# Trial-by-trial redesign of a nanobody against a DUF2922 domain-containing protein

The target is a DUF2922 domain-containing protein from Bacillaceae, and the binder is a nanobody.

Target sequence: MAKVLELNFQAQDGTANVSIRNPKEPIDPVQVKAAMEQIIAANVLYSTKGELTGVIGARIIDRNTQEIEL

Starting nanobody sequence: EVQLVESGGGLVQPGGSLRLSCVGSGRFNDYFSLGWYRQAPGQEPEFLARILALDLTFYADSVKGRFTISRDLAKSTVYLQMDYLKPEDTAVYYCNAWDVKRRSEAWGQGTQVTVSS

Structure prediction before any mutation:
């Protein structure tokens, strides 16, 4: 089971996101918010859209596959 | 206000490894962004690595694949594992903590790393 936690940010010249593969569960919204605020404050992300200016949101992308036995 | 103390610096040969530790006077929690910087004489400070909530890590291109940042919140400690050291890695290495909740920043006193034959 491969989940991706996608963090979406407002940037100077558009939007930017950061994807975290296989996030440690359970995913705590408080910790997610803290991570996003730290990313903005630290200004350490590589972004072609300029500086990050705010939080837009976060979502879990959960892809499931089922193998068909032949 | 958290105080930071680095240790583990020293003299090492090229190609060698060193592990730096930085201990905080108070507990690190999920509101602390923890990082490592270095400064060589006559140069501006250089960002190396940072570890955030969710154990997210970020590295400068100059050290990707050679340096690894980690943390142990129970011990109030952040680490920098440095492998394949080069003479150009010679610098004073500084630990940095950002308390995002209190909007405060702390720096350690620095630890000298010298890479020389």

Every structure and every effect described here was computed, judged from how a structure prediction model rated the interface; nothing was measured.

Trial 1. Three substitutions were made together in the starting nanobody: D30N and Y31D in CDR1, and L52F in CDR2 (both chains are numbered sequentially). Given D30N, Y31D and L52F, the model would expect binding that is improved, so all three were carried forward as the reference, the best design so far. The starting design had no reliably predicted placement on the target, so its old contacts cannot be described. In the new model, the backbone of N30 hydrogen-bonded to the target's Q38, D31 only grazed Q38, and F52 lay against target Q38, I39 and A42. An aromatic ring plausibly suits the apolar part of that helical surface, but the trial cannot divide the credit among the three.

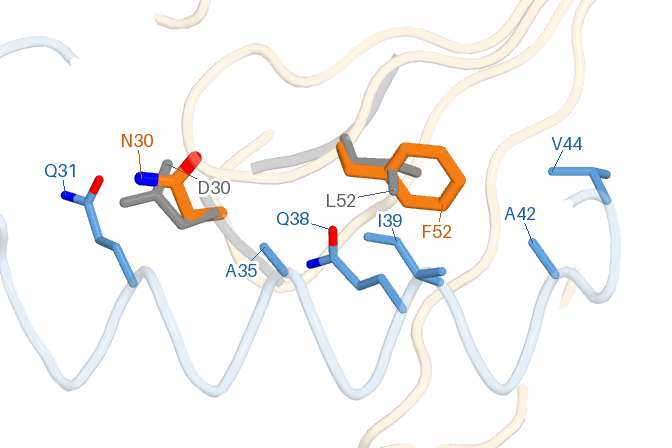
Close-up of L52F and D30N near target residues Q38, I39 and A42, with the old side chains in gray, the new ones in orange and the target's residues in blue. In every panel, a dashed line is a polar contact in that particular model; only those that persist from model to model count as bonds in the text.

Trial 2. One substitution, L56E, was made in CDR2. For binding to the target, L56E was predicted to be harmful, and the reference kept L56. That leucine had packed against I20, on a strand of the target. With glutamate, the model no longer settled on a dependable placement, so no new contacts can be read. The likely reason is polarity: a charged side chain is a poor partner for isoleucine.

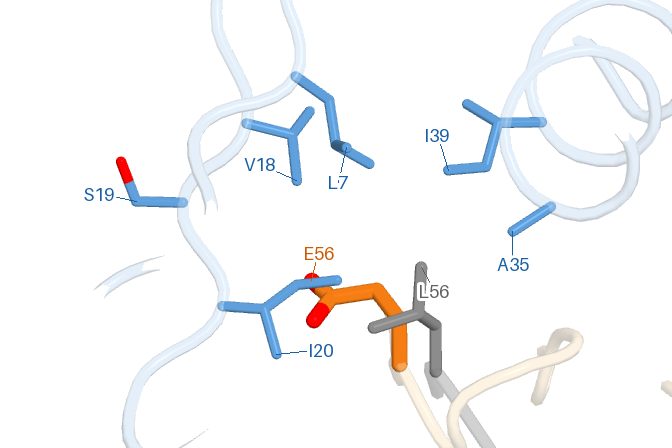
L56E in close-up, with target residues L7, I20 and I39 among those drawn.

Trial 3. A53I enlarged a small CDR2 side chain. If A53I is made, binding to the target is likely to be poorer, according to the model, and A53 stayed in the reference. A53 had rested on A34 and A35 of a target helix, while its backbone hydrogen-bonded to Q38. The isoleucine variant could not be placed confidently. Size offers a reasonable inference: a bulkier side chain may not fit where alanine sat close to the helix.

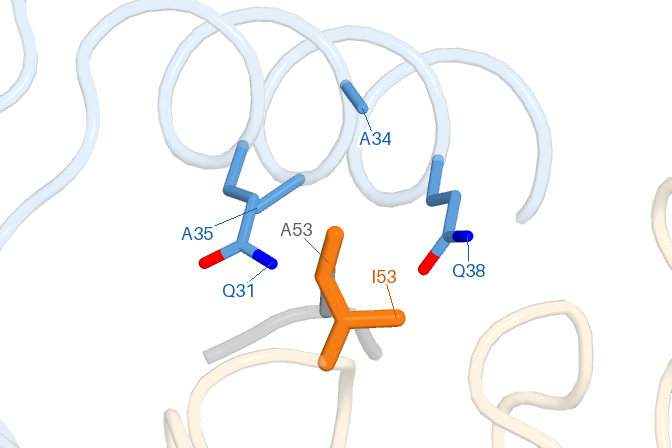
A53I in close-up, beside target residues A34, A35 and Q38.

Trial 4. Three CDR2 substitutions were combined: F52L, L54Y and L56S. The complex between the target and this variant was predicted to bind far less tightly than the reference, which was left unchanged. Before, F52 had covered target Q38, I39 and A42, L54 had packed on Q31, V32 and A35, and L56 had met I20. Afterwards the model gave no trustworthy placement. Serine offers less apolar surface than leucine, which may have hurt near I20, but the trial does not separate the three effects.

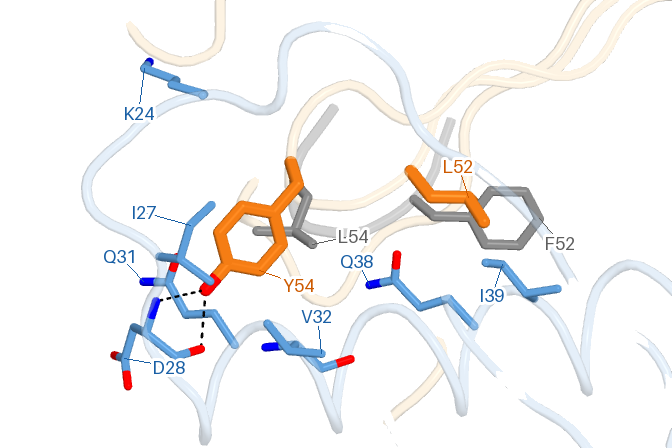
L54Y and F52L in close-up, with target residues Q31, V32, Q38 and I39 among those shown.

Trial 5. F32Y added a hydroxyl group to an aromatic ring in CDR1. Variant F32Y was annotated by prediction as affinity-preserving, and the reference kept F32. Both the old and new side chains made only slight contact with target Q38. F52 also gained packing on the target's V44, without a noticeable benefit. The small effect fits a position at the margin of the interface.

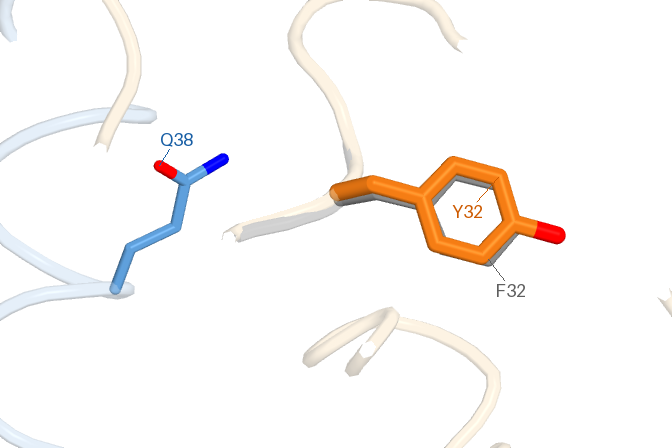
F32Y in close-up, next to target residue Q38.

Trial 6. D31H in CDR1 was combined with F52W and A53S in CDR2. Given D31H, F52W and A53S, the model would expect binding that is greatly diminished, and none was kept. In the reference, D31 touched Q38 only lightly, F52 packed on Q38, I39 and A42, and A53 sat against A34 and A35 with its backbone bonded to Q38. The variant had no firm predicted placement. Tryptophan's greater size may have been unwelcome at position 52, though any of the three could have contributed.

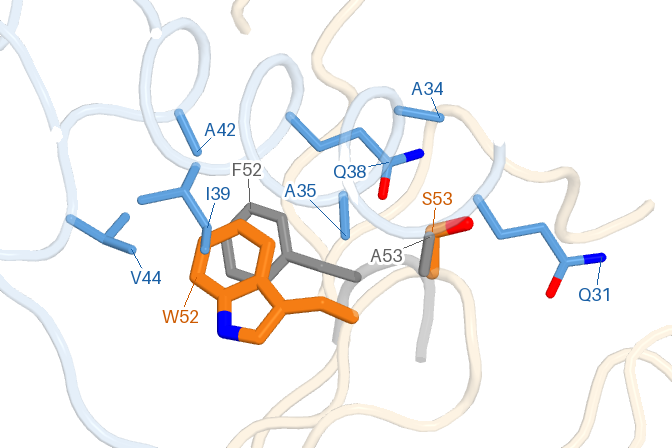
F52W and A53S in close-up, with target residues A34, A35, Q38, I39 and A42 among those drawn.

Trial 7. S33G in CDR1 was joined by L54F and F58L in CDR2. For binding to the target, this combination was predicted to be very harmful, so the reference stood. S33 had packed on target Q38; L54 on Q31, V32 and A35; and F58 on V18, I39, V44 and L45. None of these contacts could be traced confidently in the variant. Replacing F58 removed an aromatic ring from a broad apolar patch, a plausible cost, but the other two changes may also have mattered.

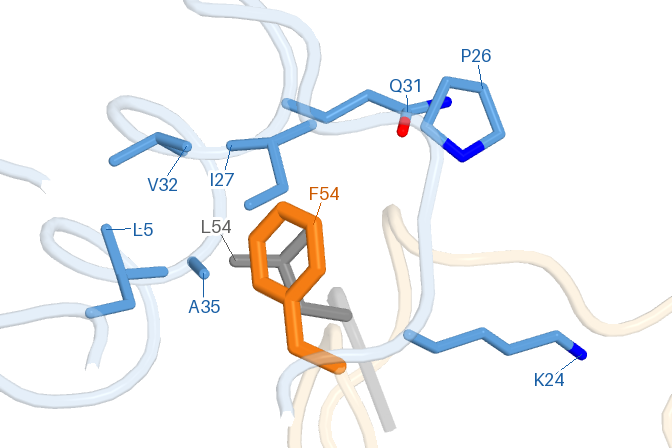
L54F in close-up, with target residues Q31, V32 and A35 among those shown.

Trial 8. N30D in CDR1, F52L in CDR2 and K101E in CDR3 were tried together. If these three are made, binding to the target is likely to be much poorer, by the model's estimate, and all were dropped. N30 had supplied a backbone hydrogen bond to target Q38, and F52 had packed on Q38, I39 and A42; K101 had no steady contact to lose. The variant's placement was uncertain. Loss of the ring at position 52 is one possible cause, not an isolated one.

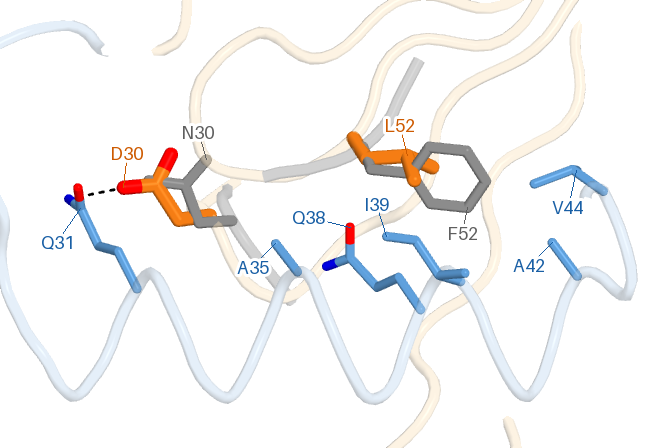
F52L and N30D in close-up, with target residues Q38, I39 and A42 among those drawn.

Trial 9. W98Y exchanged one aromatic side chain for a smaller one in CDR3. The complex between the target and the W98Y variant was predicted to bind more tightly than the reference, and Y98 was carried forward. W98 had only brushed the target's A41, whereas Y98 packed against it. The smaller ring may have settled more easily beside this small helical residue.

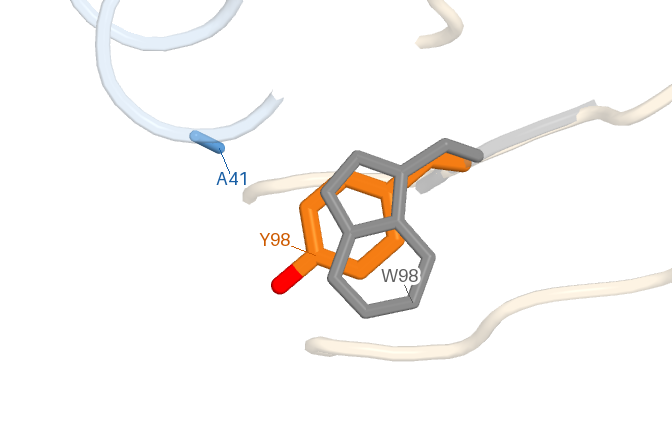
W98Y in close-up, beside target residue A41.

Trial 10. F52L in CDR2 was paired with K101L in CDR3. This variant was annotated by prediction as affinity-lowering, and the reference kept F52 and K101. L52 still packed on target Q38 and I39 but lost A42. Nearby, F47 lost its packing on V44, and F58 lost V18. Position 101 made no steady contact before or after. Leucine's smaller, non-aromatic side chain probably covered less of the target, though K101L cannot be excluded as a contributor.

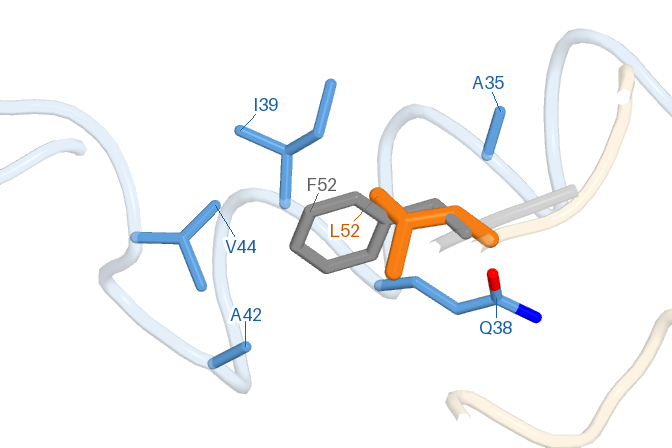
F52L in close-up, with target residues Q38, I39 and A42 among those shown.

Trial 11. L56I in CDR2 was combined with D99N in CDR3. Given L56I and D99N, the model would expect binding that is greatly improved, and both joined the reference. I56 kept the packing on target I20, while position 99 had no steady contact either way. The visible gain was elsewhere: D55 now packed on the target's K24 and formed a salt bridge with it, although A53 lost its contact with A34. Opposite charges make the new D55–K24 pairing a plausible source of the gain; which substitution brought it about is unresolved.

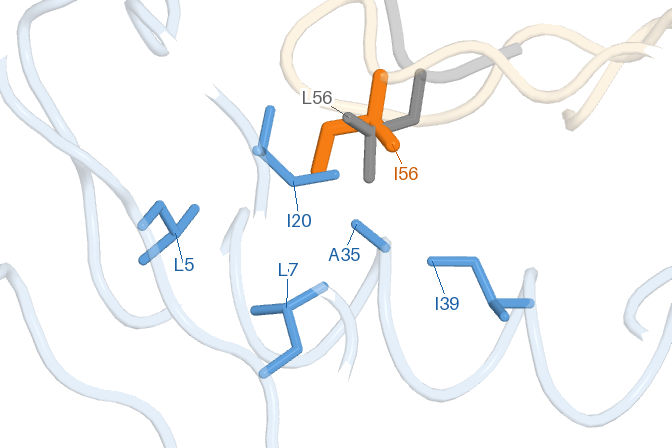
L56I in close-up, with target residues L7, I20 and I39 among those drawn.

Trial 12. F58W in CDR2 was paired with Y98D in CDR3. For binding to the target, the pair was predicted to be beneficial, and W58 and D98 were carried forward. F58 had packed on V18, I39 and L45; W58 packed on V44 and L45 instead. D98 merely skimmed A41, where Y98 had packed, but V100 took up packing on A41 while giving up E37. N30 also gained packing on Q31. Tryptophan's large apolar surface suits V44 and L45, but the separate effect of Y98D is unknown.

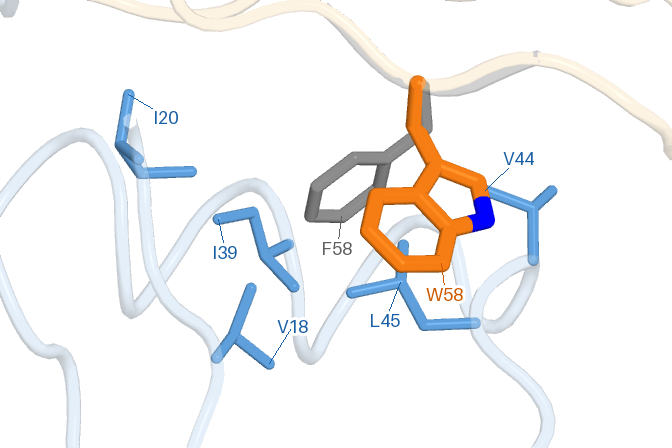
F58W in close-up, with target residues V18, I39, V44 and L45 among those shown.

Trial 13. N30E placed a negative charge in CDR1. If N30E is made, binding to the target is likely to be comparable, on the model's evidence, and N30 was retained. E30 preserved both the packing on target Q31 and the backbone hydrogen bond to Q38. In the same model, the nanobody's R71 came near the target's K24, a pairing of like charges. The unchanged contacts at position 30 fit the small effect.

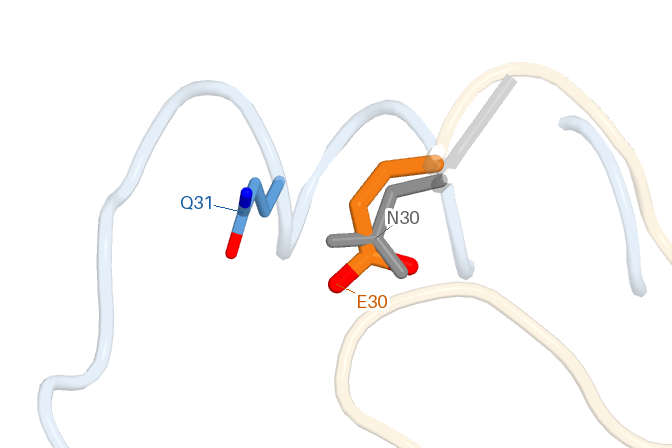
N30E in close-up, beside target residue Q31.

Trial 14. F32Y was tried again, now in the updated reference. The complex between the target and the F32Y variant was predicted to bind as tightly as the reference, so F32 remained. Phenylalanine and tyrosine alike made only marginal contact with Q38, which again leaves the added hydroxyl little to influence.

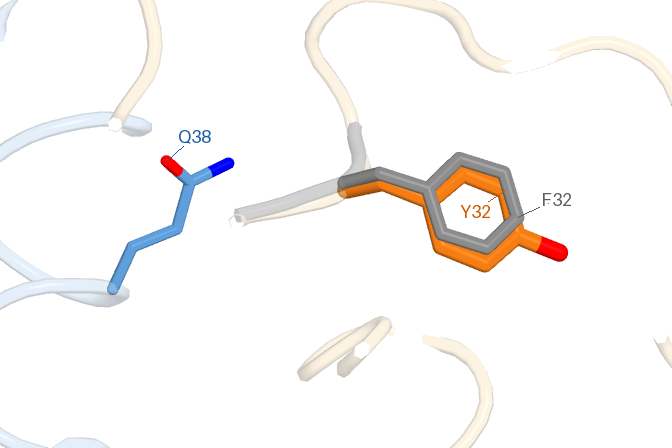
F32Y in the updated reference, in close-up with target residue Q38.

Trial 15. N30L and S33H in CDR1 were combined with D55E in CDR2. This variant was annotated by prediction as strongly affinity-lowering, and the reference was unchanged. L30 kept its packing on Q31 and its backbone bond to Q38, and H33 even added A42 to its contact with Q38. E55, however, scarcely met K24, and the salt bridge disappeared. Glutamate has the same charge as aspartate but a longer side chain, so lost pairing with K24 is a likely factor, though not a proven one.

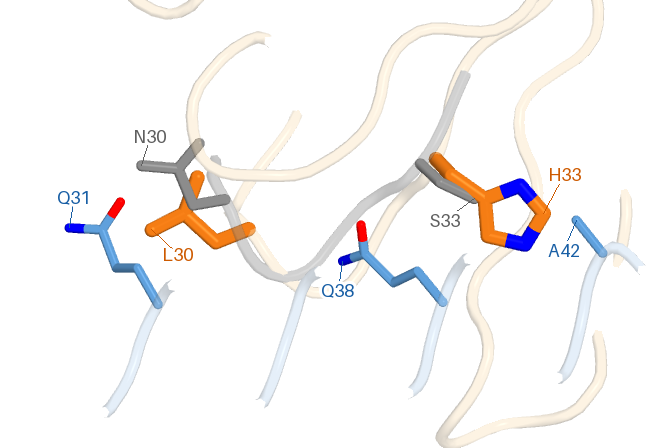
N30L and S33H in close-up, with target residues Q31, Q38 and A42.

Trial 16. R50K and L54Y were made together in CDR2. Given R50K and L54Y, the model would expect binding that is greatly diminished, and neither was kept. The direct contacts actually grew: K50 packed on A42, where R50 had only brushed it, and Y54 added L5 and I27 to Q31 and V32, with its side chain hydrogen-bonding to the backbone of K24. Elsewhere, N30 lost packing on Q31, D55 on K24 and V100 on Q38. Those losses may outweigh the gains, but the contacts alone do not settle it.

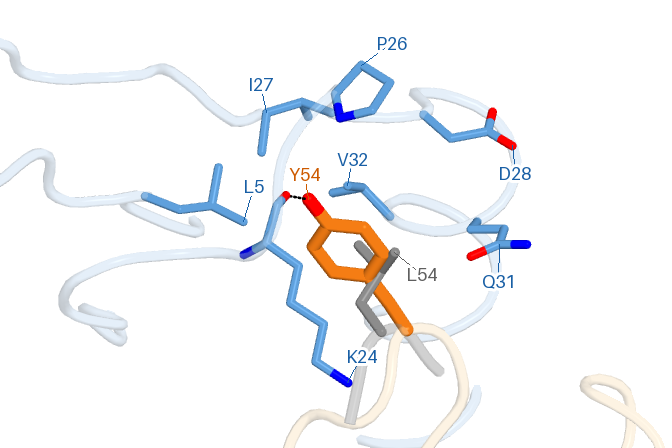
L54Y in close-up, with target residues L5, K24, I27, Q31 and V32 among those drawn.

Trial 17. A53E and I56L were combined in CDR2. For binding to the target, the pair was predicted to be very harmful, and the reference kept A53 and I56. E53 gained packing and a hydrogen bond with Q31 while keeping A35 and the backbone bond to Q38, and L56 still packed on I20. Yet N30 lost its packing on Q31, and D55 lost its packing on K24. A larger, charged residue at 53 may have disturbed its neighbors, but the local contacts do not explain the size of the drop.

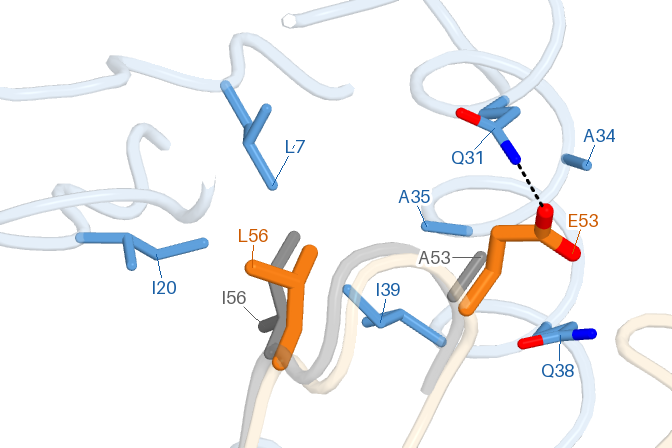
A53E and I56L in close-up, with target residues I20, Q31, A35 and Q38 among those shown.

The best design overall was therefore the reference set in trial 12. It differs from the start by D30N, Y31D, L52F, L56I, F58W, W98D and D99N, and its predicted binding was far better than the start's.

Final nanobody sequence: EVQLVESGGGLVQPGGSLRLSCVGSGRFNNDFSLGWYRQAPGQEPEFLARIFALDITWYADSVKGRFTISRDLAKSTVYLQMDYLKPEDTAVYYCNADNVKRRSEAWGQGTQVTVSS

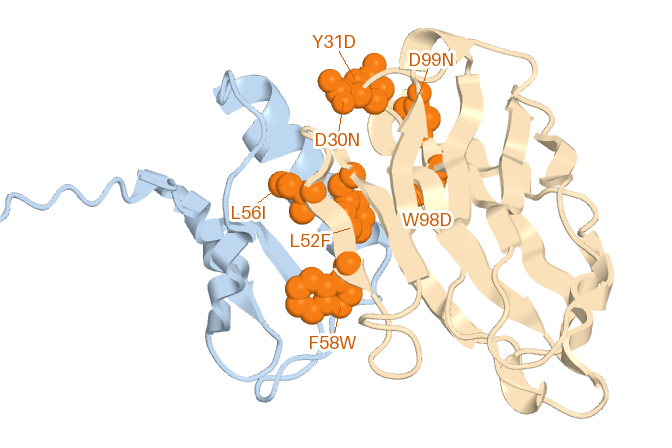
The whole final complex, with the target in pale blue, the nanobody in pale orange and the side chains that differ from the start as orange spheres.

What this target wants from a binder, as far as the predictions go, is a mostly apolar CDR2 surface with one well-placed negative charge. They favor phenylalanine at 52 against Q38, I39 and A42: leucine and tryptophan appeared only in losing combinations. They favor a small residue at 53, since isoleucine alone was worse, and serine and glutamate lost in company. Leucine at 54 meets Q31 and V32, and both larger aromatics tried there belonged to poor combinations. Position 56 needs an apolar side chain for I20; glutamate was harmful by itself, while isoleucine's advantage over leucine is less certain. A large aromatic at 58 suits V44 and L45, with tryptophan in the best design. Aspartate at 55 is favored for pairing with K24, and glutamate looked a weaker substitute.

CDR1 contributes through the backbone of residue 30 and the packing of S33, both on Q38. Asparagine and glutamate were interchangeable at 30, and tyrosine at 32 changed little. In CDR3, V100 packs on Q38 and A41, while position 98 accepted quite different residues. The predictions advise against charge facing I20, bulk at 53, and changes that add local contacts but loosen those of N30 or D55.